# Mutating a minibinder against sigma-70

A tryptophan on one of the target's helices marks this binding site, which also offers a phenylalanine, several tyrosines and a patch of acidic side chains. The target is RNA polymerase subunit sigma-70 from Sphingobacteriaceae, possibly a single domain of it. Every structure and effect here comes from computer modelling, and none is confirmed by experiment.

Target sequence: MEITDQILLNDLKNGKKTAYEQVFKKYYKPLALKAYMMLEDEMEAEDLVQNLFISMWQKSHYHSVNSSLKAYLFRAVHNQCLMALRTRKVTQQKMDEYTERINLEEDIEQSEQTGSENTINLALNELPAQRQKAFKLVYMENKKYQDAANEMGLSVNSIKTHLKLAVKMLQEKLITFR

Starting binder, 76 residues: DKKKGVELYFRTLRVIFYYEPIGLKDLNLEDYADEFASEIEEYEESQKDSDDPEIKEIIALAKALLKRLQELAAAQ

Computed backbone of the complex, before any changes:
């Protein structure tokens, strides 16, 4: 996985624009999920992640990334979500909390890179079986809704319903573990 | 100018591969293909005097995605 990401990062740095499609294919869904869990608005979350990719293309800030494309993308989404939340409510206390969270995030991100997959997996295991399977097929195995529906013997609408409920339940469980 | 072309590229890519990661939407792929075809032509005309090779690359990439979207729409 990291070896594959290193190739993608190198391709981006060498100006290979087709690498953007591969990075988008790999990371768009997980990044959108992260943004949704912070923003609680699915359209805003999807648009935020799309805008991240546009910004990466225009500004090429990934030239300073030396270690992990994944960590860069998730940190970028996190920071953009914090900026969006700040825009919603601009107060001195929110600005102070933002400053403190940036410092705390540096320590937490190192810890969470090691432990956050475990936290998500524990929460996934608490989901009803149909929701867990739909989530894994679409978000972890990157399957389209129709393909997941075919594999599970369900309609596309049933898959969409399972996914919406799974995300809501995961959000509630992850808030509890905070 | 360049931002509009990049936006069109990622809007098209989003429809092809990852249009509903957390939402519930029914998409008419043929309608999107017709819309993006019109937008790509309009963008290309607006940039016909540009010397920027990246704009030419953006247009080529968007046209390649449009072809892929049209193929998906025909299979829908």
């Amino acid at each position: 996985m990291e070896i594959t990401d290193q190739i993608l990062l190198n391709d981006l740095k060498n100006g290979k624009k087709t690498a953007y499609e591969q990075v988008f294919k790999k990371y768009y869904k997980p990044l959108a999920l992260k943004a949704y869990m912070m923003l609680e608005d699915e359209m805003e979350a999807e648009d935020l992640v799309q805008n991240l990719f546009i910004s990466m293309w225009q500004k090429s800030h990934y030239h300073s990334v030396n270690s992990s494309l994944k960590a860069y993308l998730f940190r970028a989404v996190h920071n953009q979500c914090l900026m969006a939340l700040r825009t919603r409510k601009v107060t001195q206390q929110k600005m102070d909390e933002y400053t403190e969270r940036i410092n705390l995030e540096e320590d937490i991100e190192q810890s969470e890179q090691t432990g956050s997959e475990n936290t998500i997996n524990l929460a996934l295991n608490e989901l009803p079986a149909q929701r867990q399977k739909a989530f894994k097929l679409v978000y972890m195995e990157n399957k389209k809704y129709q393909d997941a529906a075919n594999e599970m013997g369900l309609s596309v609408n049933s898959i969409k319903t399972h996914l919406k409920l799974a995300v809501k339940m995961l959000q509630e469980k992850l808030i509890t573990f905070r | 100018d360049k931002k509009k072309g990049v936006e069109l590229y990622f809007r098209t890519l989003r429809v092809i591969f990852y249009y509903e990661p957390i939402g519930l939407k029914d998409l008419n792929l043929e309608d999107y293909a017709d819309e993006f075809a019109s937008e790509i032509e309009e963008y290309e005309e607006s940039q016909k005097d540009s010397d920027d090779p990246e704009i030419k690359e953006i247009i080529a990439l968007a046209k390649a995605l449009l072809k892929r979207l049209q193929e998906l729409a025909a299979a829908q």

The binder's first and third helices flank target W57, and the loop after the first helix reaches toward target Y139 and Y145. Each mutant is compared with the parent sequence, the best design up to that point. Mutations always refer to the binder.

## E20F+P21R

E20F+P21R gives a large predicted loss. In the parent's loop, E20 lies against target Y145 and hydrogen-bonds to it through the backbone, while P21 rests on target K29. The mutant has no reliable pose, so it is unclear whether added bulk or lost proline rigidity matters more.

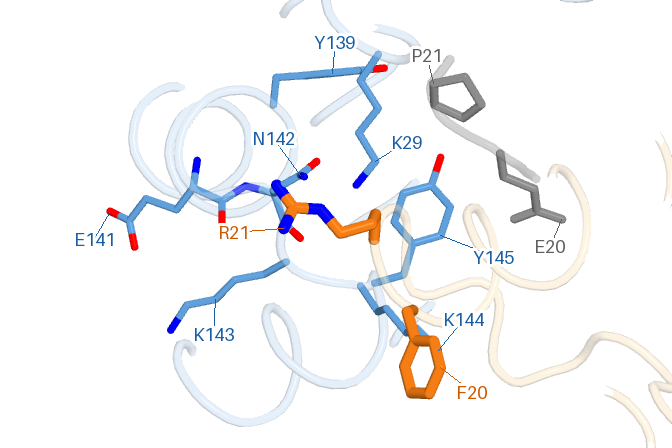
E20F+P21R laid onto the parent pose near target K29 and Y145, with old side chains gray, new ones orange and target residues blue. The close-ups each come from a single predicted structure, whose polar contacts are dashed; the discussion ignores those that don't recur across predictions.

## R14K+I22E

The calculation strongly disfavors R14K+I22E. From the first helix, R14 forms salt bridges with target E46 and D47 and hydrogen bonds with target Y28 and Q50, a network that lysine's single amine may not sustain. Loop residue I22 touches target E42, E46 and Y139, where glutamate could meet repulsion. The model cannot place this mutant with confidence.

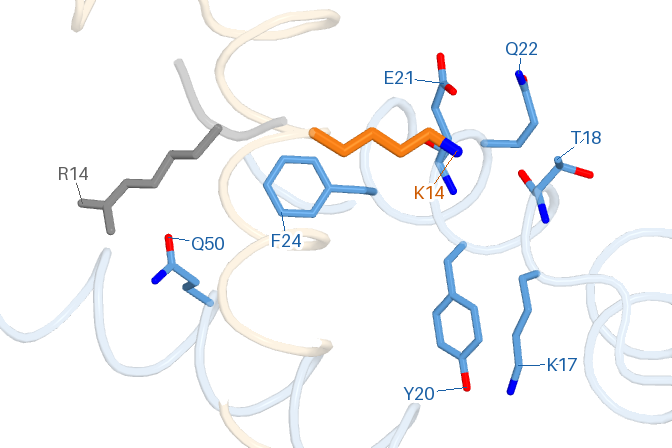
R14K laid onto the parent pose, with target Y20, E21, F24 and Q50.

## Y18P+E20D

Y18P+E20D brings a large predicted gain, and both mutations enter the parent sequence. Y18 had packed on target F24, Y28 and K29 and hydrogen-bonded to target N142 and the target K25 backbone; proline only grazes Y28 and K29. D20 gives up the contact with target Y145.

The pose shifts, however. Binder F10 and R14 now pack against target Q50, binder Y19 settles on target Y28, and binder I22 leaves the acids. A reshaped loop may seat its neighbors better, though neither mutation is tested alone.

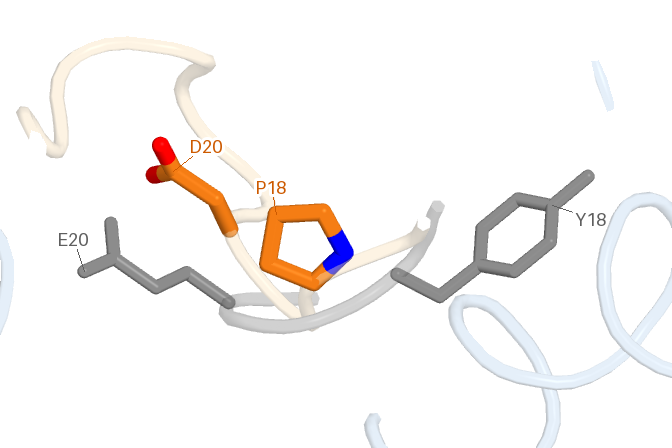
Y18P+E20D with the old binder laid onto the new pose, and no target residue near enough to draw.

## F10L+R14H

With F10L+R14H, predicted binding is much weaker and no dependable pose emerges. F10, on the first helix, sits among target Y20, F24, Q50, F53, I54 and W57. Leucine probably underfills this largely aromatic pocket, and histidine lacks arginine's reach and steady charge for target E46 and D47.

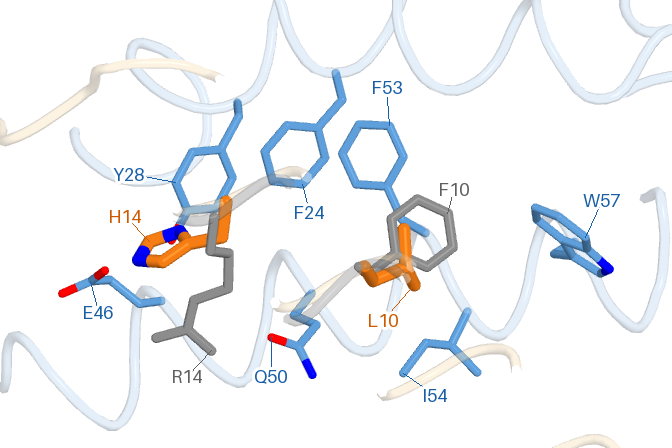
F10L+R14H laid onto the parent pose, with target F24, E46, F53 and W57.

## Y9F+R14L

Y9F+R14L is far less likely to bind, by the model, which settles on no pose. Phenylalanine retains the ring that Y9 lays on target W57, whereas leucine can make none of R14's polar bonds. R14L is the likelier cause, though it is not isolated.

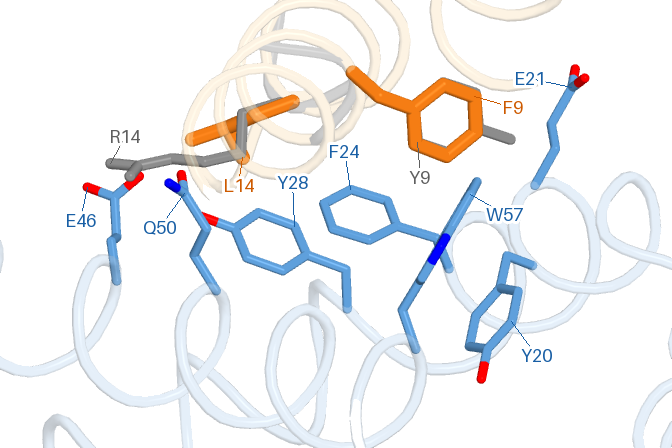
Y9F+R14L laid onto the parent pose, with target Y28, E46, Q50 and W57.

## V6T

V6T leaves predicted binding about the same and is not kept. Threonine has valine's branched shape and packs on the same target residues, I54 and W57, so this spot on the first helix appears to tolerate a hydroxyl.

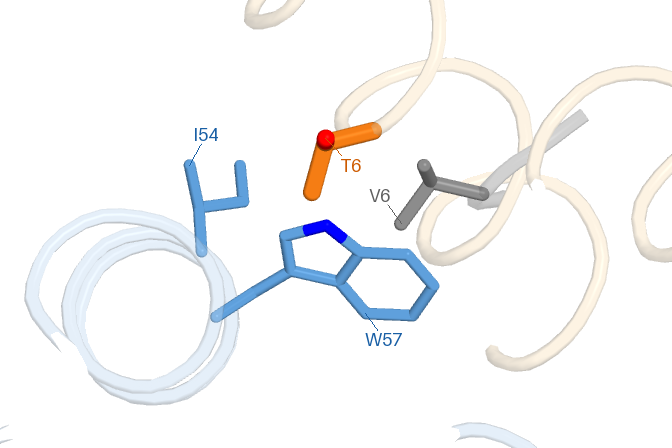
V6T beside target I54 and W57.

## V6F+E7Y

The modelled interface deteriorates sharply with V6F+E7Y. Both original residues lean on target I54, and V6 also meets target W57. Two rings may crowd this helix-to-helix contact, but the pose is too uncertain to show it.

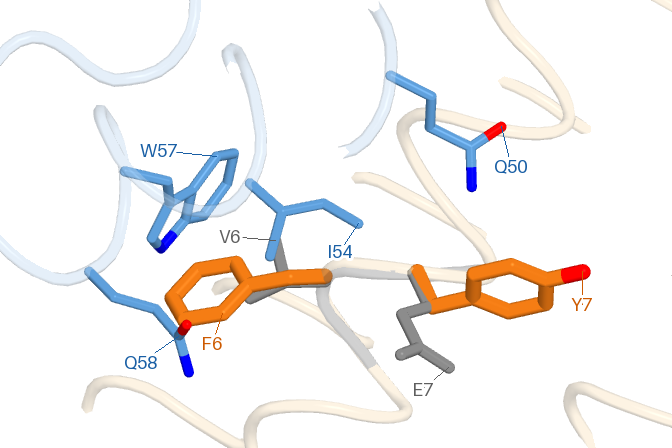
V6F+E7Y laid onto the parent pose, with target I54, W57 and Q58.

## F17L+K25D

F17L+K25D produces a large predicted loss. In the loop, leucine keeps F17's contacts with target F24 and K25 and adds target Y28. Binder K25 had paired with target E42 and packed on target Y139; aspartate does neither. The pose shifts, and binder Y19 leaves target A32 and L33. Reversing a charge beside the acidic patch is a plausible cause.

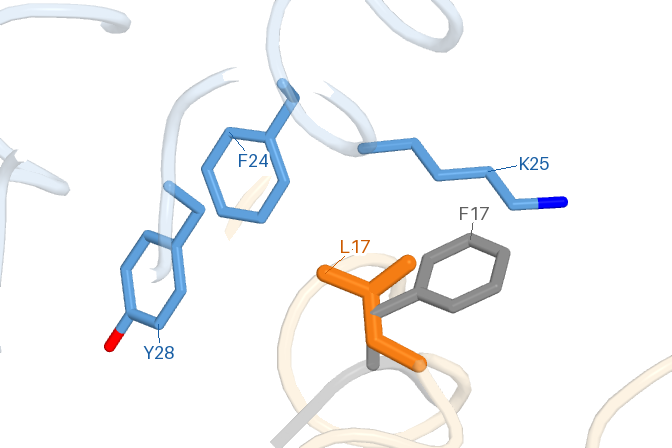
F17L with the old binder laid onto the new pose, near target F24, K25 and Y28.

## L13Q+R68Y

Predicted binding is far weaker for L13Q+R68Y, with no trustworthy pose. L13, on the first helix, covers target E21 and F24, while R68 reaches from the third helix to form a salt bridge with that glutamate. The pair removes both a hydrophobic side chain and a complementary charge, and either could matter.

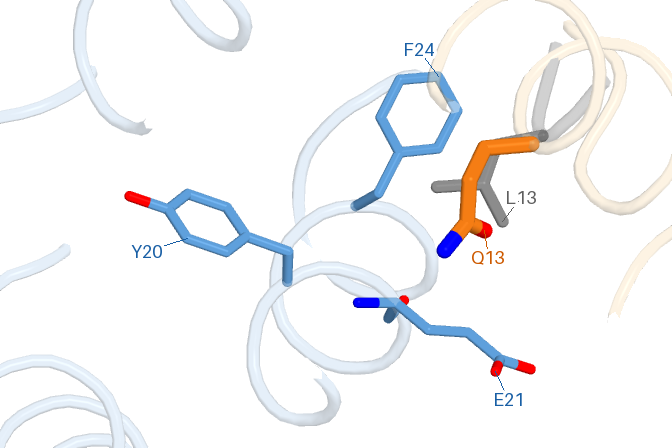
L13Q laid onto the parent pose, with target Y20, E21 and F24.

## F17Y

The modelled interface improves with F17Y, which joins the parent sequence. The ring still packs on target F24 and K25, and now also touches and hydrogen-bonds to target E21. The added hydroxyl likely helps by giving that carboxylate a donor. Further along the loop, binder D20, P21 and I22 pick up target Y145, Y139 and K164, respectively.

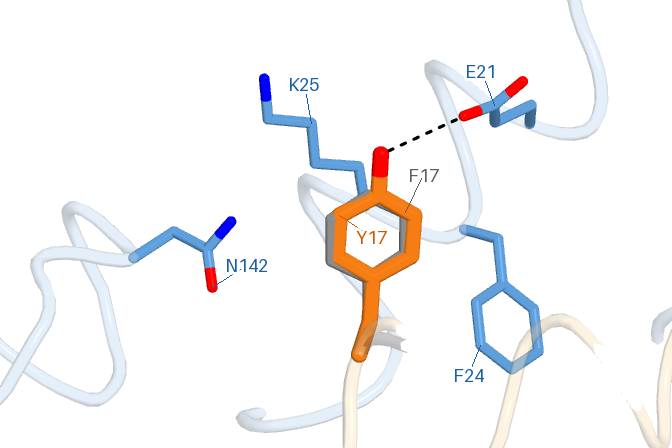
F17Y with the old binder laid onto the new pose, near target E21, F24 and K25.

## I22E+L24E

I22E+L24E is favored by the calculation, and both mutations are carried forward. Glutamate 22 packs on target K164 as isoleucine did, position 24 has no persistent contact before or after, and binder F10 loses target Q50. These contacts do not explain the gain. Position 22 now faces a lysine, which may suit I22E better than its acidic neighbors did when it was paired with R14K.

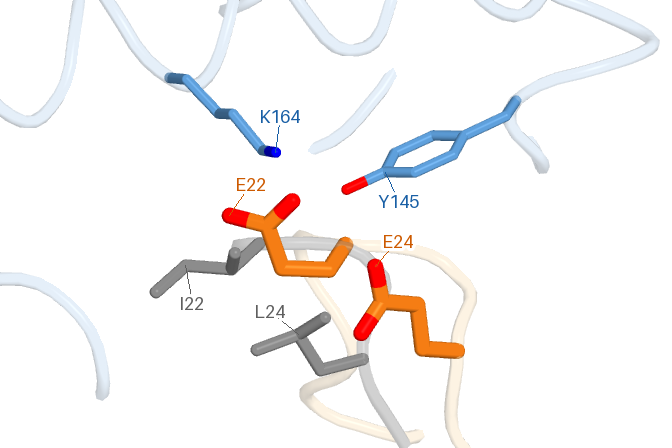
I22E+L24E with target Y145 and K164.

## F10W+Y19F

F10W+Y19F gives a predicted loss despite some new contacts. Tryptophan occupies the F10 pocket and adds target Q50; phenylalanine keeps Y19's neighbors, including target Y28, A32, L33 and E46, and adds target Y36. Meanwhile binder R14 loses its hydrogen bond to target Y28, and binder Y17 its packing on target E21. The larger ring or the missing hydroxyl may unsettle the fit.

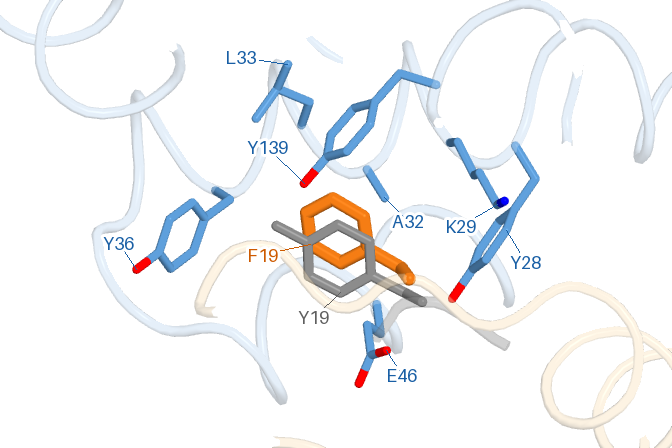
Y19F among target Y28, A32, L33, Y36 and E46.

## K3R+E22H

The calculation is essentially indifferent to K3R+E22H, so the parent sequence stays. Near the start of the first helix, arginine rests on target Q58 just as lysine does. Histidine lets go of target K164, and binder K25 loses its salt bridge to target E42, suggesting that neither contact is essential.

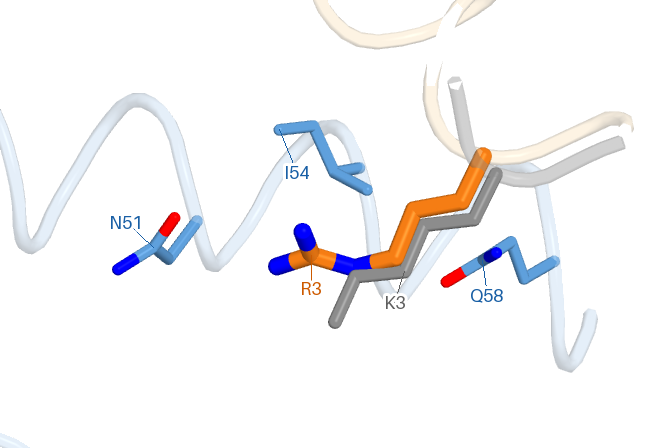
K3R near target I54 and Q58.

## F10L+Y17D

By the model, F10L+Y17D is much less likely to bind, and its placement is unresolved. Leucine again takes the ring out of the aromatic pocket. Aspartate removes Y17's packing on target F24 and would put a negative charge near target E21, the former hydrogen-bond partner.

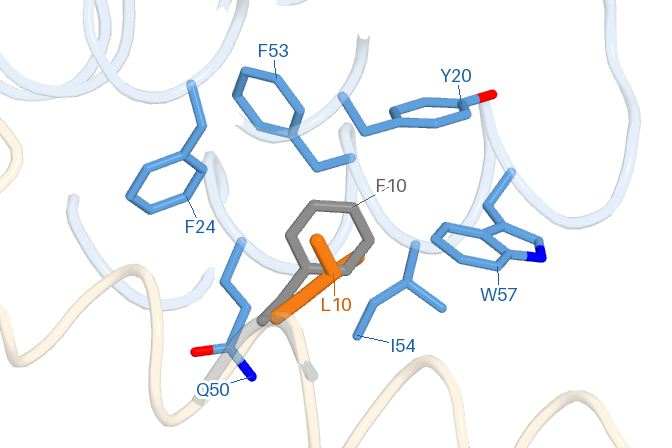
F10L laid onto the parent pose, among target Y20, F24, F53 and W57.

## L13V+P18E

A large predicted loss follows L13V+P18E. Valine still touches target E21 and F24. Unlike the lightly engaged proline, glutamate packs on and hydrogen-bonds to target Y28, but it sits near the like charge of target E46. Binder Y19 loses target Y28 and A32, so repulsion or a disturbed loop may outweigh the new bond.

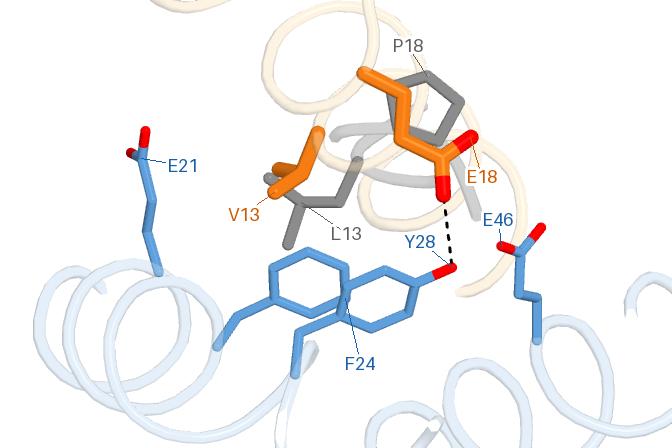
L13V+P18E with target E21, F24, Y28 and E46.

## E22D

E22D makes no appreciable predicted difference and is not adopted. The shorter acid trades packing on target K164 for glancing contacts with target Y145, K160 and K164, consistent with a permissive loop position.

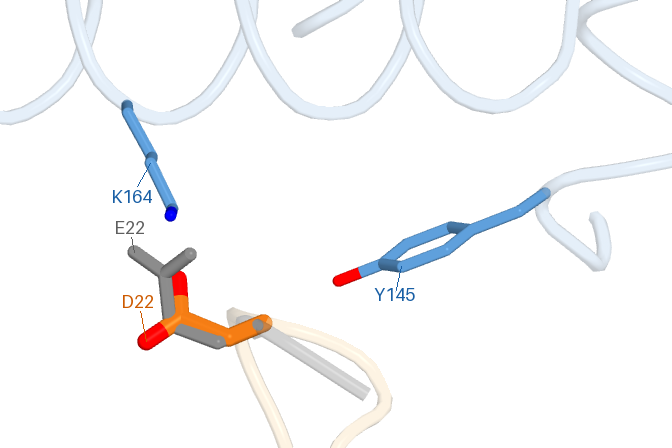
E22D near target Y145 and K164.

## R14K+P18K

R14K+P18K is heavily disfavored by the calculation. Both lysines form salt bridges with target E46, but K14 lacks arginine's hydrogen bonds to target Y28 and Q50 and its bridge to target D47. Binder Y19 comes off target Y28, A32 and L33. Mutants with either charge at position 18 disturb Y19, hinting that proline matters for loop shape.

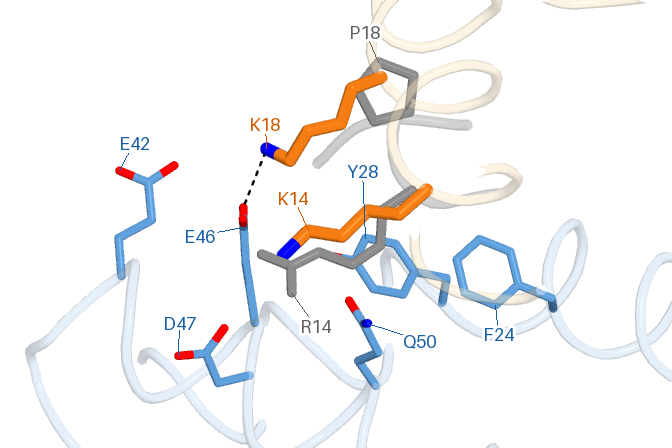
R14K+P18K with target Y28, E46, D47 and Q50.

## What the target wants from a binder

The best design carries F17Y+Y18P+E20D+I22E+L24E. Its interface is modelled with confidence, and its predicted binding is much stronger than that of the starting binder.

Final sequence: DKKKGVELYFRTLRVIYPYDPEGEKDLNLEDYADEFASEIEEYEESQKDSDDPEIKEIIALAKALLKRLQELAAAQ

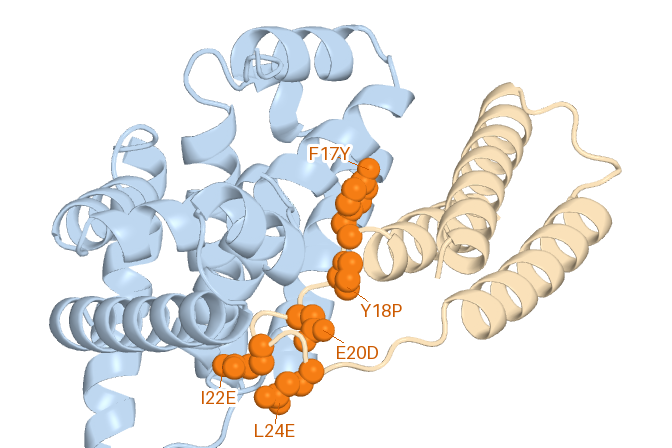
The final complex, with the target pale blue, the binder pale orange and side chains that differ from the start as orange spheres.

On the binder's first helix, the predictions favor phenylalanine at position 10 for the aromatic pocket, leucine at 13 over target F24, and arginine at 14 to link target Y28, E46, D47 and Q50. Every mutant that alters these positions scores worse, though each carries a second mutation. A small branched residue suits position 6, beside target I54 and W57.

In the loop, they favor tyrosine at 17 to hydrogen-bond with target E21, the only gain traced to a single mutation. They also favor proline at 18, introduced together with D20, and a Y19 that stays seated on target Y28, A32 and L33. Positive charges at binder positions 25 and 68 complement target acids, while positions 3 and 22 appear more forgiving.

The modelled results argue against paired bulky rings at 6 and 7, acids facing target E21, E42 or E46, and new contacts that come at the expense of those made by binder R14 and Y19.